# Binding a gluconate 5-dehydrogenase, one substitution at a time

A single histidine stands out among the many acidic, small and aliphatic residues of this binding site. It belongs to the target, gluconate 5-dehydrogenase/3-oxoacyl-[acyl-carrier protein] reductase from Pseudonocardiaceae.

Target sequence: MGSMDGKVALVTGAGSGVGIAVARMLDDEGATVAVLDGDSTGAELASRGLRRGMVVSADVSDPVQVDGAVRAVVDHFGRLDVLVTNTGGWDCGPAAAGSTMDITDEQWHEALGVRLDGTFYGTRAALRAMKGQGSGAIVTIVADCGHMAHHSAVEGAVRGFTAAVAGDVAPLGIRVGAVAPGCTDFLVPEDIAAAVLGLLGPDGAHLSGQTIKTRGTVA

Starting minibinder: MEYTVVEFYDRNGNLVGQVKLANDAEDGEEVEASTVFRAGDDEIEAKVKVKYDKKRGRWRIKKIKIRRR

Folding the sequences together gives this model.
């Protein structure tokens, strides 16, 4: 018996290594896993090896498409128990360090529109699906190495959003947490997936509103 | 890099728990490290199971187990 037996999970950003690792680990723990990516090829690759999988294609920056994706999962499986939002930001690392004065408007708007708005759209759609169930878990993955102000702004916003939502939805039996991986030099998809599964485990409800950060340090 | 670190931040953004492991071990060595902290009225133990990856020079996170104490 896996810790996710009988659960239906949706993993966004599933065409990347992190999303794939999360989906596989959930599947290994007994979940039925829907995988979502804006590119149907990426989602199909992510679905390989899943025992009971579903592929959904959606642009997470489009709230209509996100609503449609969640509805498709619920229509197909009858419920949604877990949402894992993979927000991207994997290009952040020590070599990418740059001056705040050089961040372009386009970089800024992309970080907010894709990563932050995408988190909100996914969370809102999942909460609407979960509220009648009296149970649910949402984990947002938001990478931030601390070297790029626009990515750090998104990570800070996601952490604040996570804390507020966790308080709001606790009476509904729904928990919300975040995993904030550090520099890409330490980024191993399975490590991030292990942290995600920690928040989703049986006692992870006690950590609702919290953020797990993984990183390396020098002395 | 000298350490692999796993940190737990509460709802207010405070660091409440930490596992910090020196990146100096035999390849494939497995250890379990833990941290204990308060989450509301609950006392929480977070156990982090890791395996050393000598090629990368750091600990790989294999599992995080949460237990209410």
């Amino acid at each position: 018996m896996g810790s996710m037996d009988g659960k239906v999970a949706l993993v966004t950003g599933a065409g990347s290594g992190v999303g794939i690792a999360v989906a596989r680990m959930l599947d290994d723990e007994g979940a039925t896993v829907a995988v979502l990516d804006g590119d149907s090829t990426g989602a199909e690759l992510a679905s390989r090896g899943l025992r009971r999988g579903m592929v959904v294609s959606a642009d997470v920056s489009d709230p209509v498409q996100v609503d449609g994706a969640v509805r498709a999962v619920v229509d197909h499986f009858g419920r949604l128990d877990v949402l894992v939002t993979n927000t991207g930001g994997w290009d952040c690392g020590p070599a990418a360090a740059g001056s705040t004065m050089d961040i372009t408007d386009e970089q800024w708007h992309e970080a907010l529109g894709v990563r932050l708005d995408g988190t909100f759209y996914g969370t809102r759609a999942a909460l609407r699906a979960m509220k009648g169930q009296g149970s649910g878990a949402i984990v947002t993955i938001v990478a931030d190495c601390g070297h790029m102000a626009h990515h750090s702004a998104v990570e800070g916003a996601v952490r604040g959003f996570t804390a507020a939502v966790a308080g709001d939805v606790a009476p509904l039996g729904i928990r919300v947490g975040a995993v904030a991986p550090g520099c890409t030099d330490f980024l191993v998809p399975e490590d991030i997936a292990a942290a995600v599964l920690g928040l989703l485990g049986p006692d992870g409800a006690h950590l609702s509103g919290q953020t797990i950060k993984t990183r390396g340090t020098v002395a | 890099m000298e350490y692999t670190v796993v940190e737990f931040y509460d709802r207010n953004g405070n660091l409440v728990g930490q596992v910090k492991l020196a990146n100096d071990a035999e390849d494939g060595e497995e250890v379990e490290a833990s941290t204990v902290f308060r989450a509301g009225d609950d006392e929480i133990e977070a156990k982090v199971k890791v395996k050393y990856d000598k090629k990368r020079g750091r600990w790989r996170i294999k599992k995080i187990k949460i237990r209410r104490r």

The structures and binding effects described here are predicted by a model, and none is an experimental finding.

The binder has 69 residues, so every higher number belongs to the target. In the starting design, binder strand 1 pairs with the target's backbone from Thr211 to Thr217. Strands 3, 4 and 5 gather around that histidine, His206, and its neighbour Leu207, while strand 5 also reaches Glu190 and Asp191. Each new design is made from, and compared with, the best so far, called the working design.

## Around His206 and the target's tail

Problem: Does Ala39 to Gln make this a better binder in the model?

Solution: Yes, it does. Ala39, on strand 3, only grazes His206 and Gln210. Glutamine rests against Gln210 and hydrogen-bonds both to that residue and to the backbone of Ser208. Its longer, amide-tipped side chain appears to reach polar partners that a methyl group cannot, outweighing a lost contact between Ile44 and Leu207. Gln39 enters the working design.

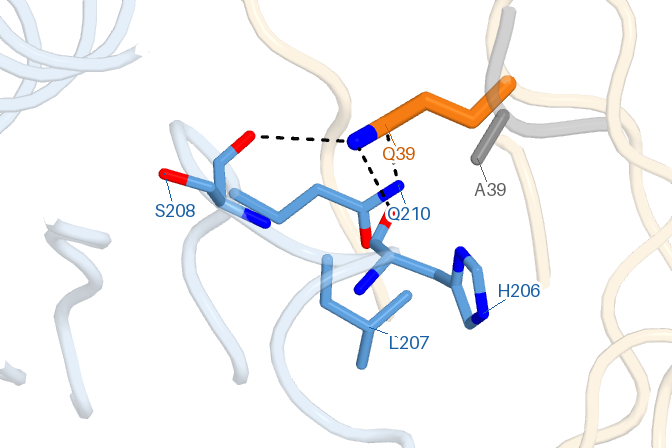
Ala39 to Gln near His206, Leu207, Ser208 and Gln210, with the old side chain gray, the new one orange and target residues blue. Here and below, any dashes link polar atoms that lie close in one sampled model; the text counts only contacts that most of the models share.

Problem: Is the interaction with the target likely to be reinforced by Val5 to Ile?

Solution: No, it is predicted to be undermined. Both residues make the strand 1 backbone hydrogen bond with Arg215, but valine lies against Val218, whereas isoleucine leans on Arg215 and Thr217. The binder's Asn23 also loses its hydrogen bond to the Gly216 backbone. One extra carbon may be enough to disturb the fit of the target's tail. Val5 stays.

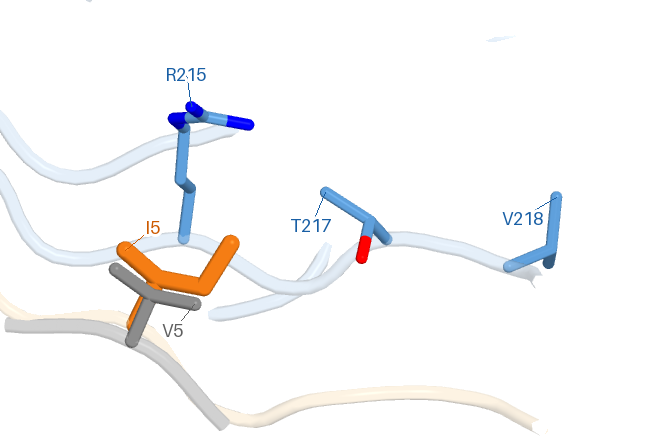
Val5 to Ile, with target residues Arg215, Thr217 and Val218.

Problem: Does the Arg68 to Met variant outperform the working design at binding?

Solution: Yes, it is predicted to outperform it. Arginine and methionine both contact His206 from strand 5. Methionine offers a flexible, uncharged surface, which plausibly suits the histidine ring better. Elsewhere, Ile44 regains Leu207 and Arg60 settles against Asp191, while Glu2 loses a contact with Thr217, so the benefit may be partly indirect. Met68 is carried forward.

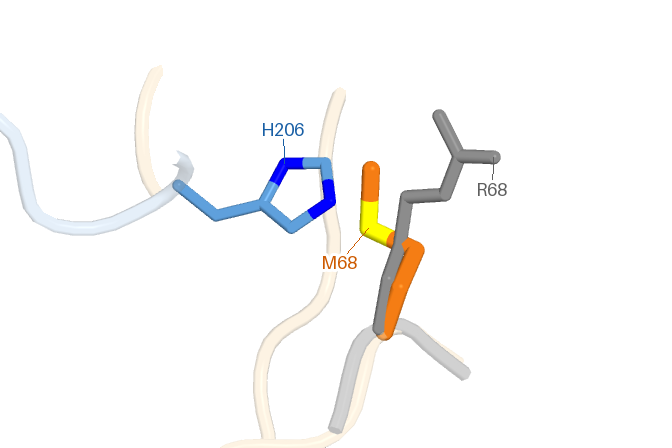
Arg68 to Met beside the target's His206.

Problem: With Met68 in place, is binding impaired by Val5 to Ile?

Solution: Yes, predicted binding is impaired. Isoleucine again keeps the backbone bond and trades Val218 for Arg215 and Thr217. The binder's Tyr3 switches its backbone pairing from Val218 to Thr217, and both Thr4 and Asn23 lose hydrogen bonds to Gly216. New contacts from Glu2 to Val218 and from Arg58 to the Phe186 backbone apparently fail to compensate. The working design keeps valine.

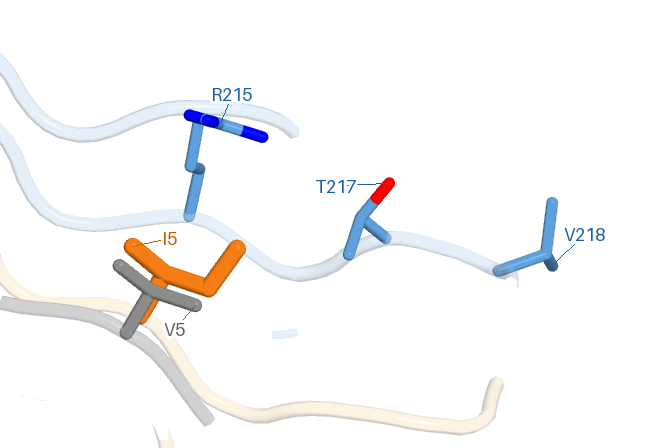
Val5 to Ile alongside Arg215, Thr217 and Val218 of the target.

## The paired strand and its neighbours

Problem: Classify the effect of Arg11 to Asp on interface affinity: enhancing, neutral, or detrimental?

Solution: Strongly detrimental, by prediction. From the loop after strand 1, Arg11 hydrogen-bonds to the Ser208 backbone and lies over Gly209. Aspartate is short and negative, and cannot donate a hydrogen bond to a backbone carbonyl. That mismatch is a possible cause, but the variant cannot be placed reliably on the target, so its contacts are unknown. Arg11 is retained.

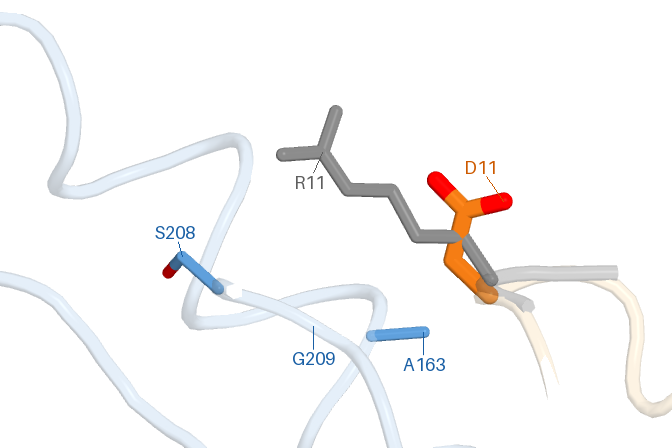
Arg11 to Asp, with target residues Ala163, Ser208 and Gly209.

Problem: Does Val6 to Tyr make this design a better binder?

Solution: No, it is predicted to be a far worse one. Val6 sits in strand 1, only brushing Ile212 and Lys213, and with tyrosine the model finds no dependable bound arrangement. A large ring may crowd the paired strands or disturb the binder's fold. A light contact does not necessarily mean there is room to grow. Val6 remains.

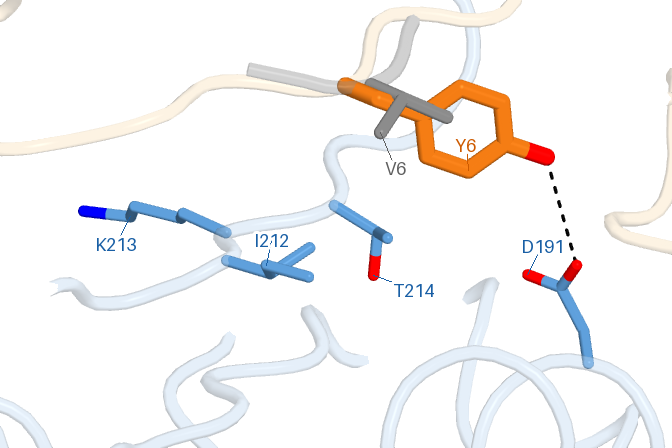
Val6 to Tyr near the target's Asp191, Ile212, Lys213 and Thr214.

Problem: Is Arg11 to Ser likely to reinforce the interaction with the target?

Solution: No, the modelled interaction is undermined. Serine touches Ala163 but gives up both the Ser208 hydrogen bond and the Gly209 contact. Taken with aspartate, this suggests that arginine's reach matters and that a negative charge adds a further penalty. The working design keeps Arg11.

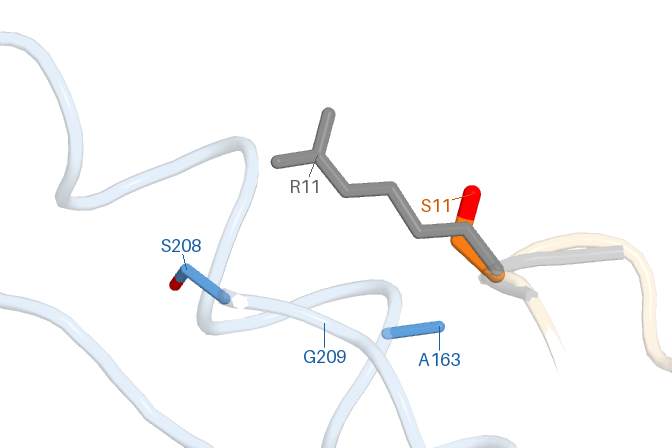
Arg11 to Ser beside Ala163, Ser208 and Gly209 of the target.

Problem: Does the Val16 to Gln variant outperform the working design at binding?

Solution: No, it underperforms by a wide margin in the prediction. Val16, on strand 2, makes only glancing contact with Gln210, and glutamine finds no lasting partner on the target. Arg60 also stops packing against Asp191. These small changes do not readily explain so large a drop. Valine favors strand structure, so its role may be to support the binder's own sheet. It stays.

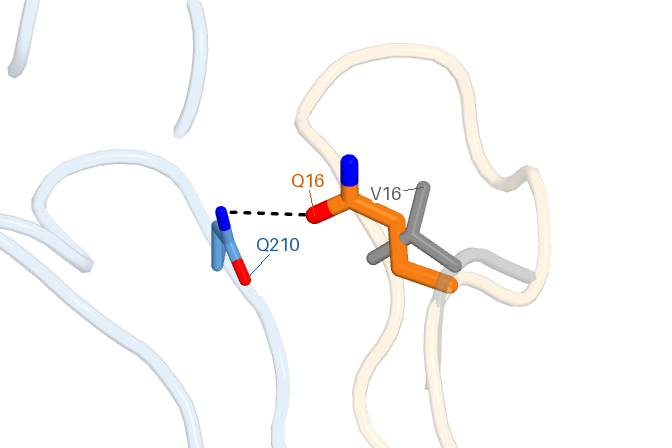
Val16 to Gln, with the target's Gln210.

## The acidic patch and the edges of the interface

Problem: Is binding impaired by Arg56 to Met?

Solution: Not at all; predicted binding is enhanced. This loop residue rests on Val188 before and after the substitution, so the contacts alone do not explain the gain. A reasonable inference is that nonpolar methionine suits the valine better than an arginine that makes no salt bridge with the target. Met56 joins Gln39 and Met68 in the working design.

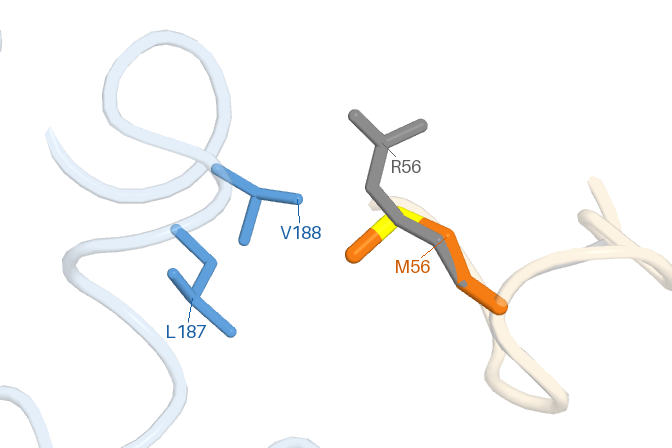
Arg56 to Met next to target residues Leu187 and Val188.

Problem: Classify the effect of Glu2 to Arg on interface affinity: enhancing, neutral, or detrimental?

Solution: Neutral, as modelled. Glu2, near the binder's N-terminus, skims Thr217, Val218 and Ala219, while arginine lies against Val218. Neither forms a salt bridge with the target, which may be why reversing the charge matters so little. The substitution is not carried forward.

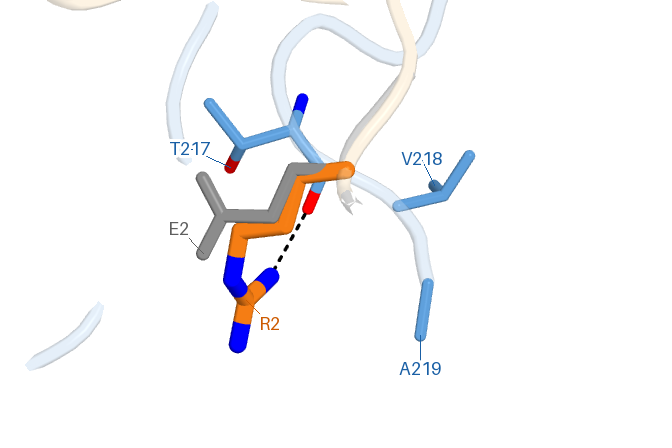
Glu2 to Arg, with Thr217, Val218 and Ala219 of the target.

Problem: Does Arg60 to Asp make this a better binder?

Solution: No, a much worse one is predicted. Arg60, on strand 5, forms salt bridges with Glu190 and Asp191 and presses against Val188 and Asp191. The aspartate variant yields no trustworthy structure of the complex. The likely trouble is that it removes those bridges and brings a negative charge to an already acidic patch. Arg60 stays.

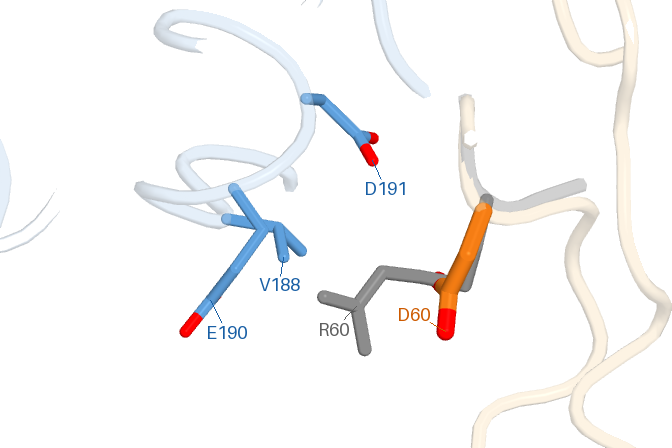
Arg60 to Asp near the target's Val188, Glu190 and Asp191.

Problem: Is the interaction with the target likely to be reinforced by Val16 to Arg?

Solution: No, it is expected to be undermined. Valine's faint contact with Gln210 disappears, and arginine, despite its length, holds on to nothing in the target. The penalty is smaller than with glutamine, and the contacts do not say why. Both results fit a structural role for Val16, which is retained.

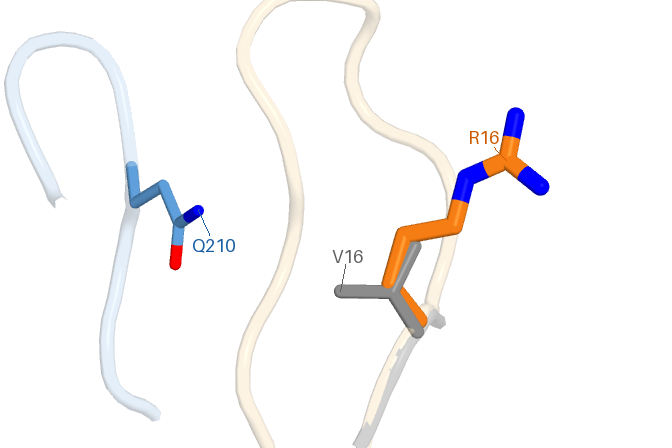
Val16 to Arg, shown with target residue Gln210.

## Strand 5 against the target's helices

Problem: Does the Arg60 to Lys variant outperform the working design at binding?

Solution: No, it is computed to underperform severely. Lysine keeps the positive charge and the Val188 contact, yet loses the salt bridges to Glu190 and Asp191. A new contact between Ile61 and Ala194 does not make up for this. Charge alone seems insufficient: arginine's broad guanidinium group can span neighbouring carboxylates in a way that lysine's single amine may not. Arg60 is kept.

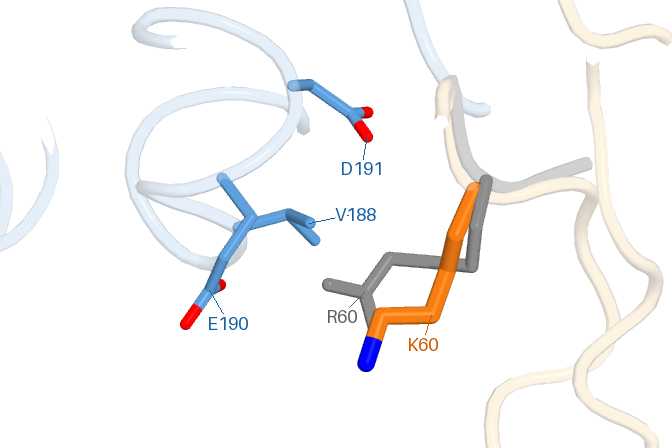
Arg60 to Lys, with target residues Val188, Glu190 and Asp191.

Problem: Is binding impaired by Ile66 to Leu?

Solution: Yes, modelled binding is greatly impaired. Ile66 fits against Asp203, Gly204 and Leu207, while leucine reaches only Leu207. Other contacts go too: Phe8 leaves Leu207, Ile44 leaves His206, and Arg60 no longer packs against Asp191. The two side chains are isomers, so the position of the branch probably determines how well this hydrophobic cluster fits together. Ile66 remains.

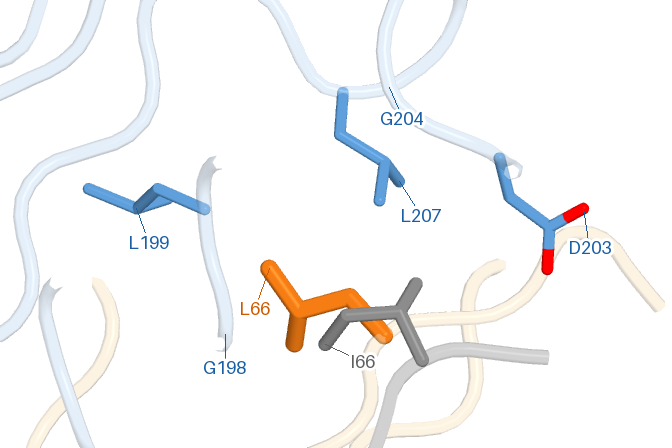
Ile66 to Leu among the target's Gly198, Leu199, Asp203, Gly204 and Leu207.

Problem: Classify the effect of Ile61 to His on interface affinity: enhancing, neutral, or detrimental?

Solution: Detrimental, with a large predicted loss. Ile61 hydrogen-bonds to Asp191 through its backbone and nestles against Asp191 and Thr214, between a target helix and strand. The histidine variant has no convincing placement from which to read new contacts. A flat, polar ring may fit poorly in the space that isoleucine fills. The working design keeps Ile61.

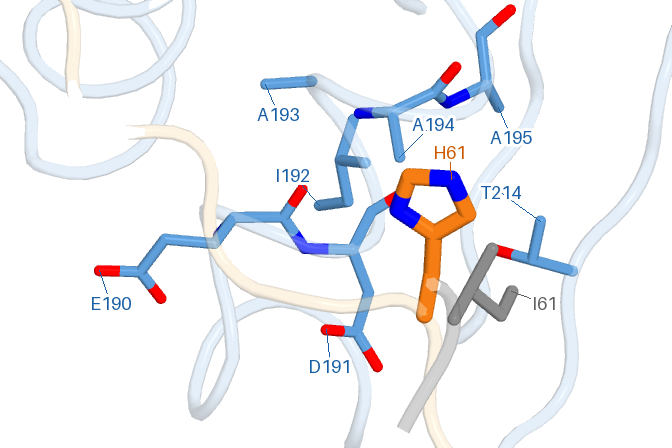
Ile61 to His, overlaid on the working design's pose, with target residues Glu190 through Ala195 and Thr214.

## Along strand 1

Problem: With Met56 also present, does Val5 to Ile make this a better binder?

Solution: No, a worse one in the model. Isoleucine keeps the backbone bond to Arg215 and leans on that residue instead of Val218. The binder's Arg58 loses its salt bridge with Asp185 and its contact with Gly216. The side effects differ among the isoleucine designs, but position 5 loses Val218 in each, making that the likeliest common cause. Val5 stays.

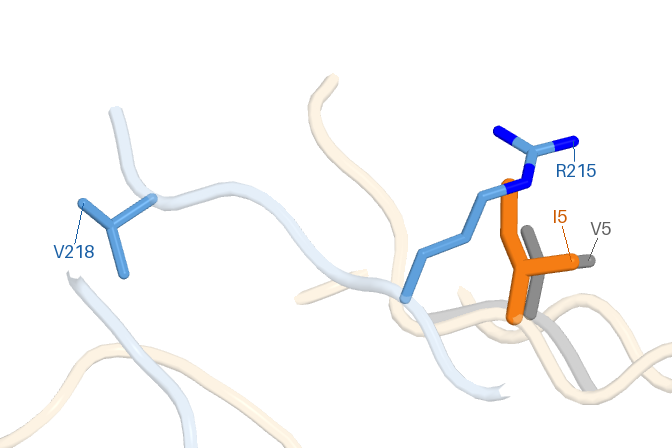
Val5 to Ile, with the target's Arg215 and Val218.

Problem: Is the interaction with the target likely to be reinforced by Tyr9 to Thr?

Solution: No, the prediction is that it is undermined. Threonine preserves the backbone hydrogen bond with Thr211, but tyrosine's contacts with Arg159 and Lys213 vanish. Although threonine suits a strand, it seems too small to replace an aromatic ring lying against these long, positive side chains. Tyr9 is retained.

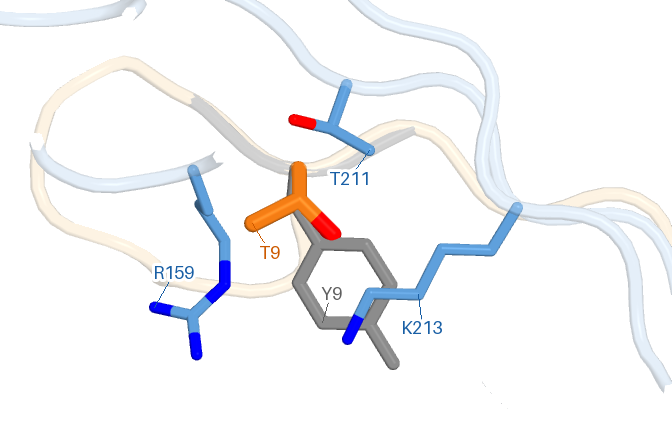
Tyr9 to Thr, with target residues Arg159, Thr211 and Lys213.

## The whole interface

The best design carries Ala39 to Gln, Arg56 to Met and Arg68 to Met. It is predicted to bind far better than the starting design, and its interface is modelled with confidence.

Final sequence: MEYTVVEFYDRNGNLVGQVKLANDAEDGEEVEASTVFRQGDDEIEAKVKVKYDKKMGRWRIKKIKIRMR

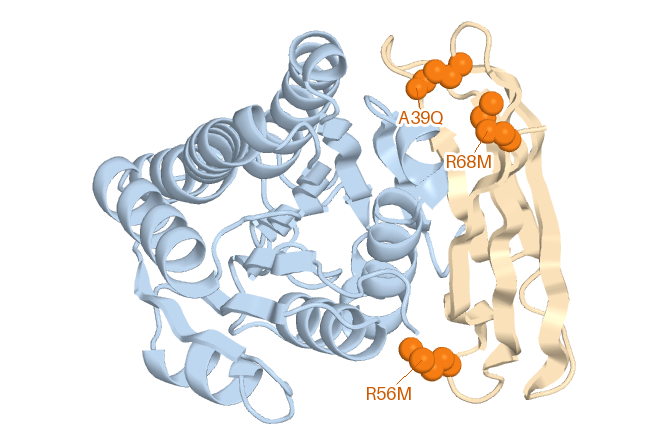
The final complex, with the target pale blue, the binder pale orange and the side chains that differ from the start as orange spheres.

The predictions favor a binder whose first strand pairs with the target's backbone from Thr211 into the tail, with valine at position 5 against Val218 and tyrosine at 9 against Arg159 and Lys213. Near Ser208 they favor hydrogen-bond donors long enough to reach its backbone, as Arg11 and Gln39 do.

On the helical side, they favor arginine at 60 to engage Glu190 and Asp191, and isoleucine at 61 and 66 for a close fit. Where the job is simply to cover Val188 or His206, at positions 56 and 68, methionine is preferred to arginine.

The predictions argue against extra bulk at 5 and 6, short side chains at 9 and 11, long polar ones at 16, an acid at 60 and histidine at 61. They also warn against assuming that a similar residue will do, since isoleucine at 5, lysine at 60 and leucine at 66 each weaken predicted binding.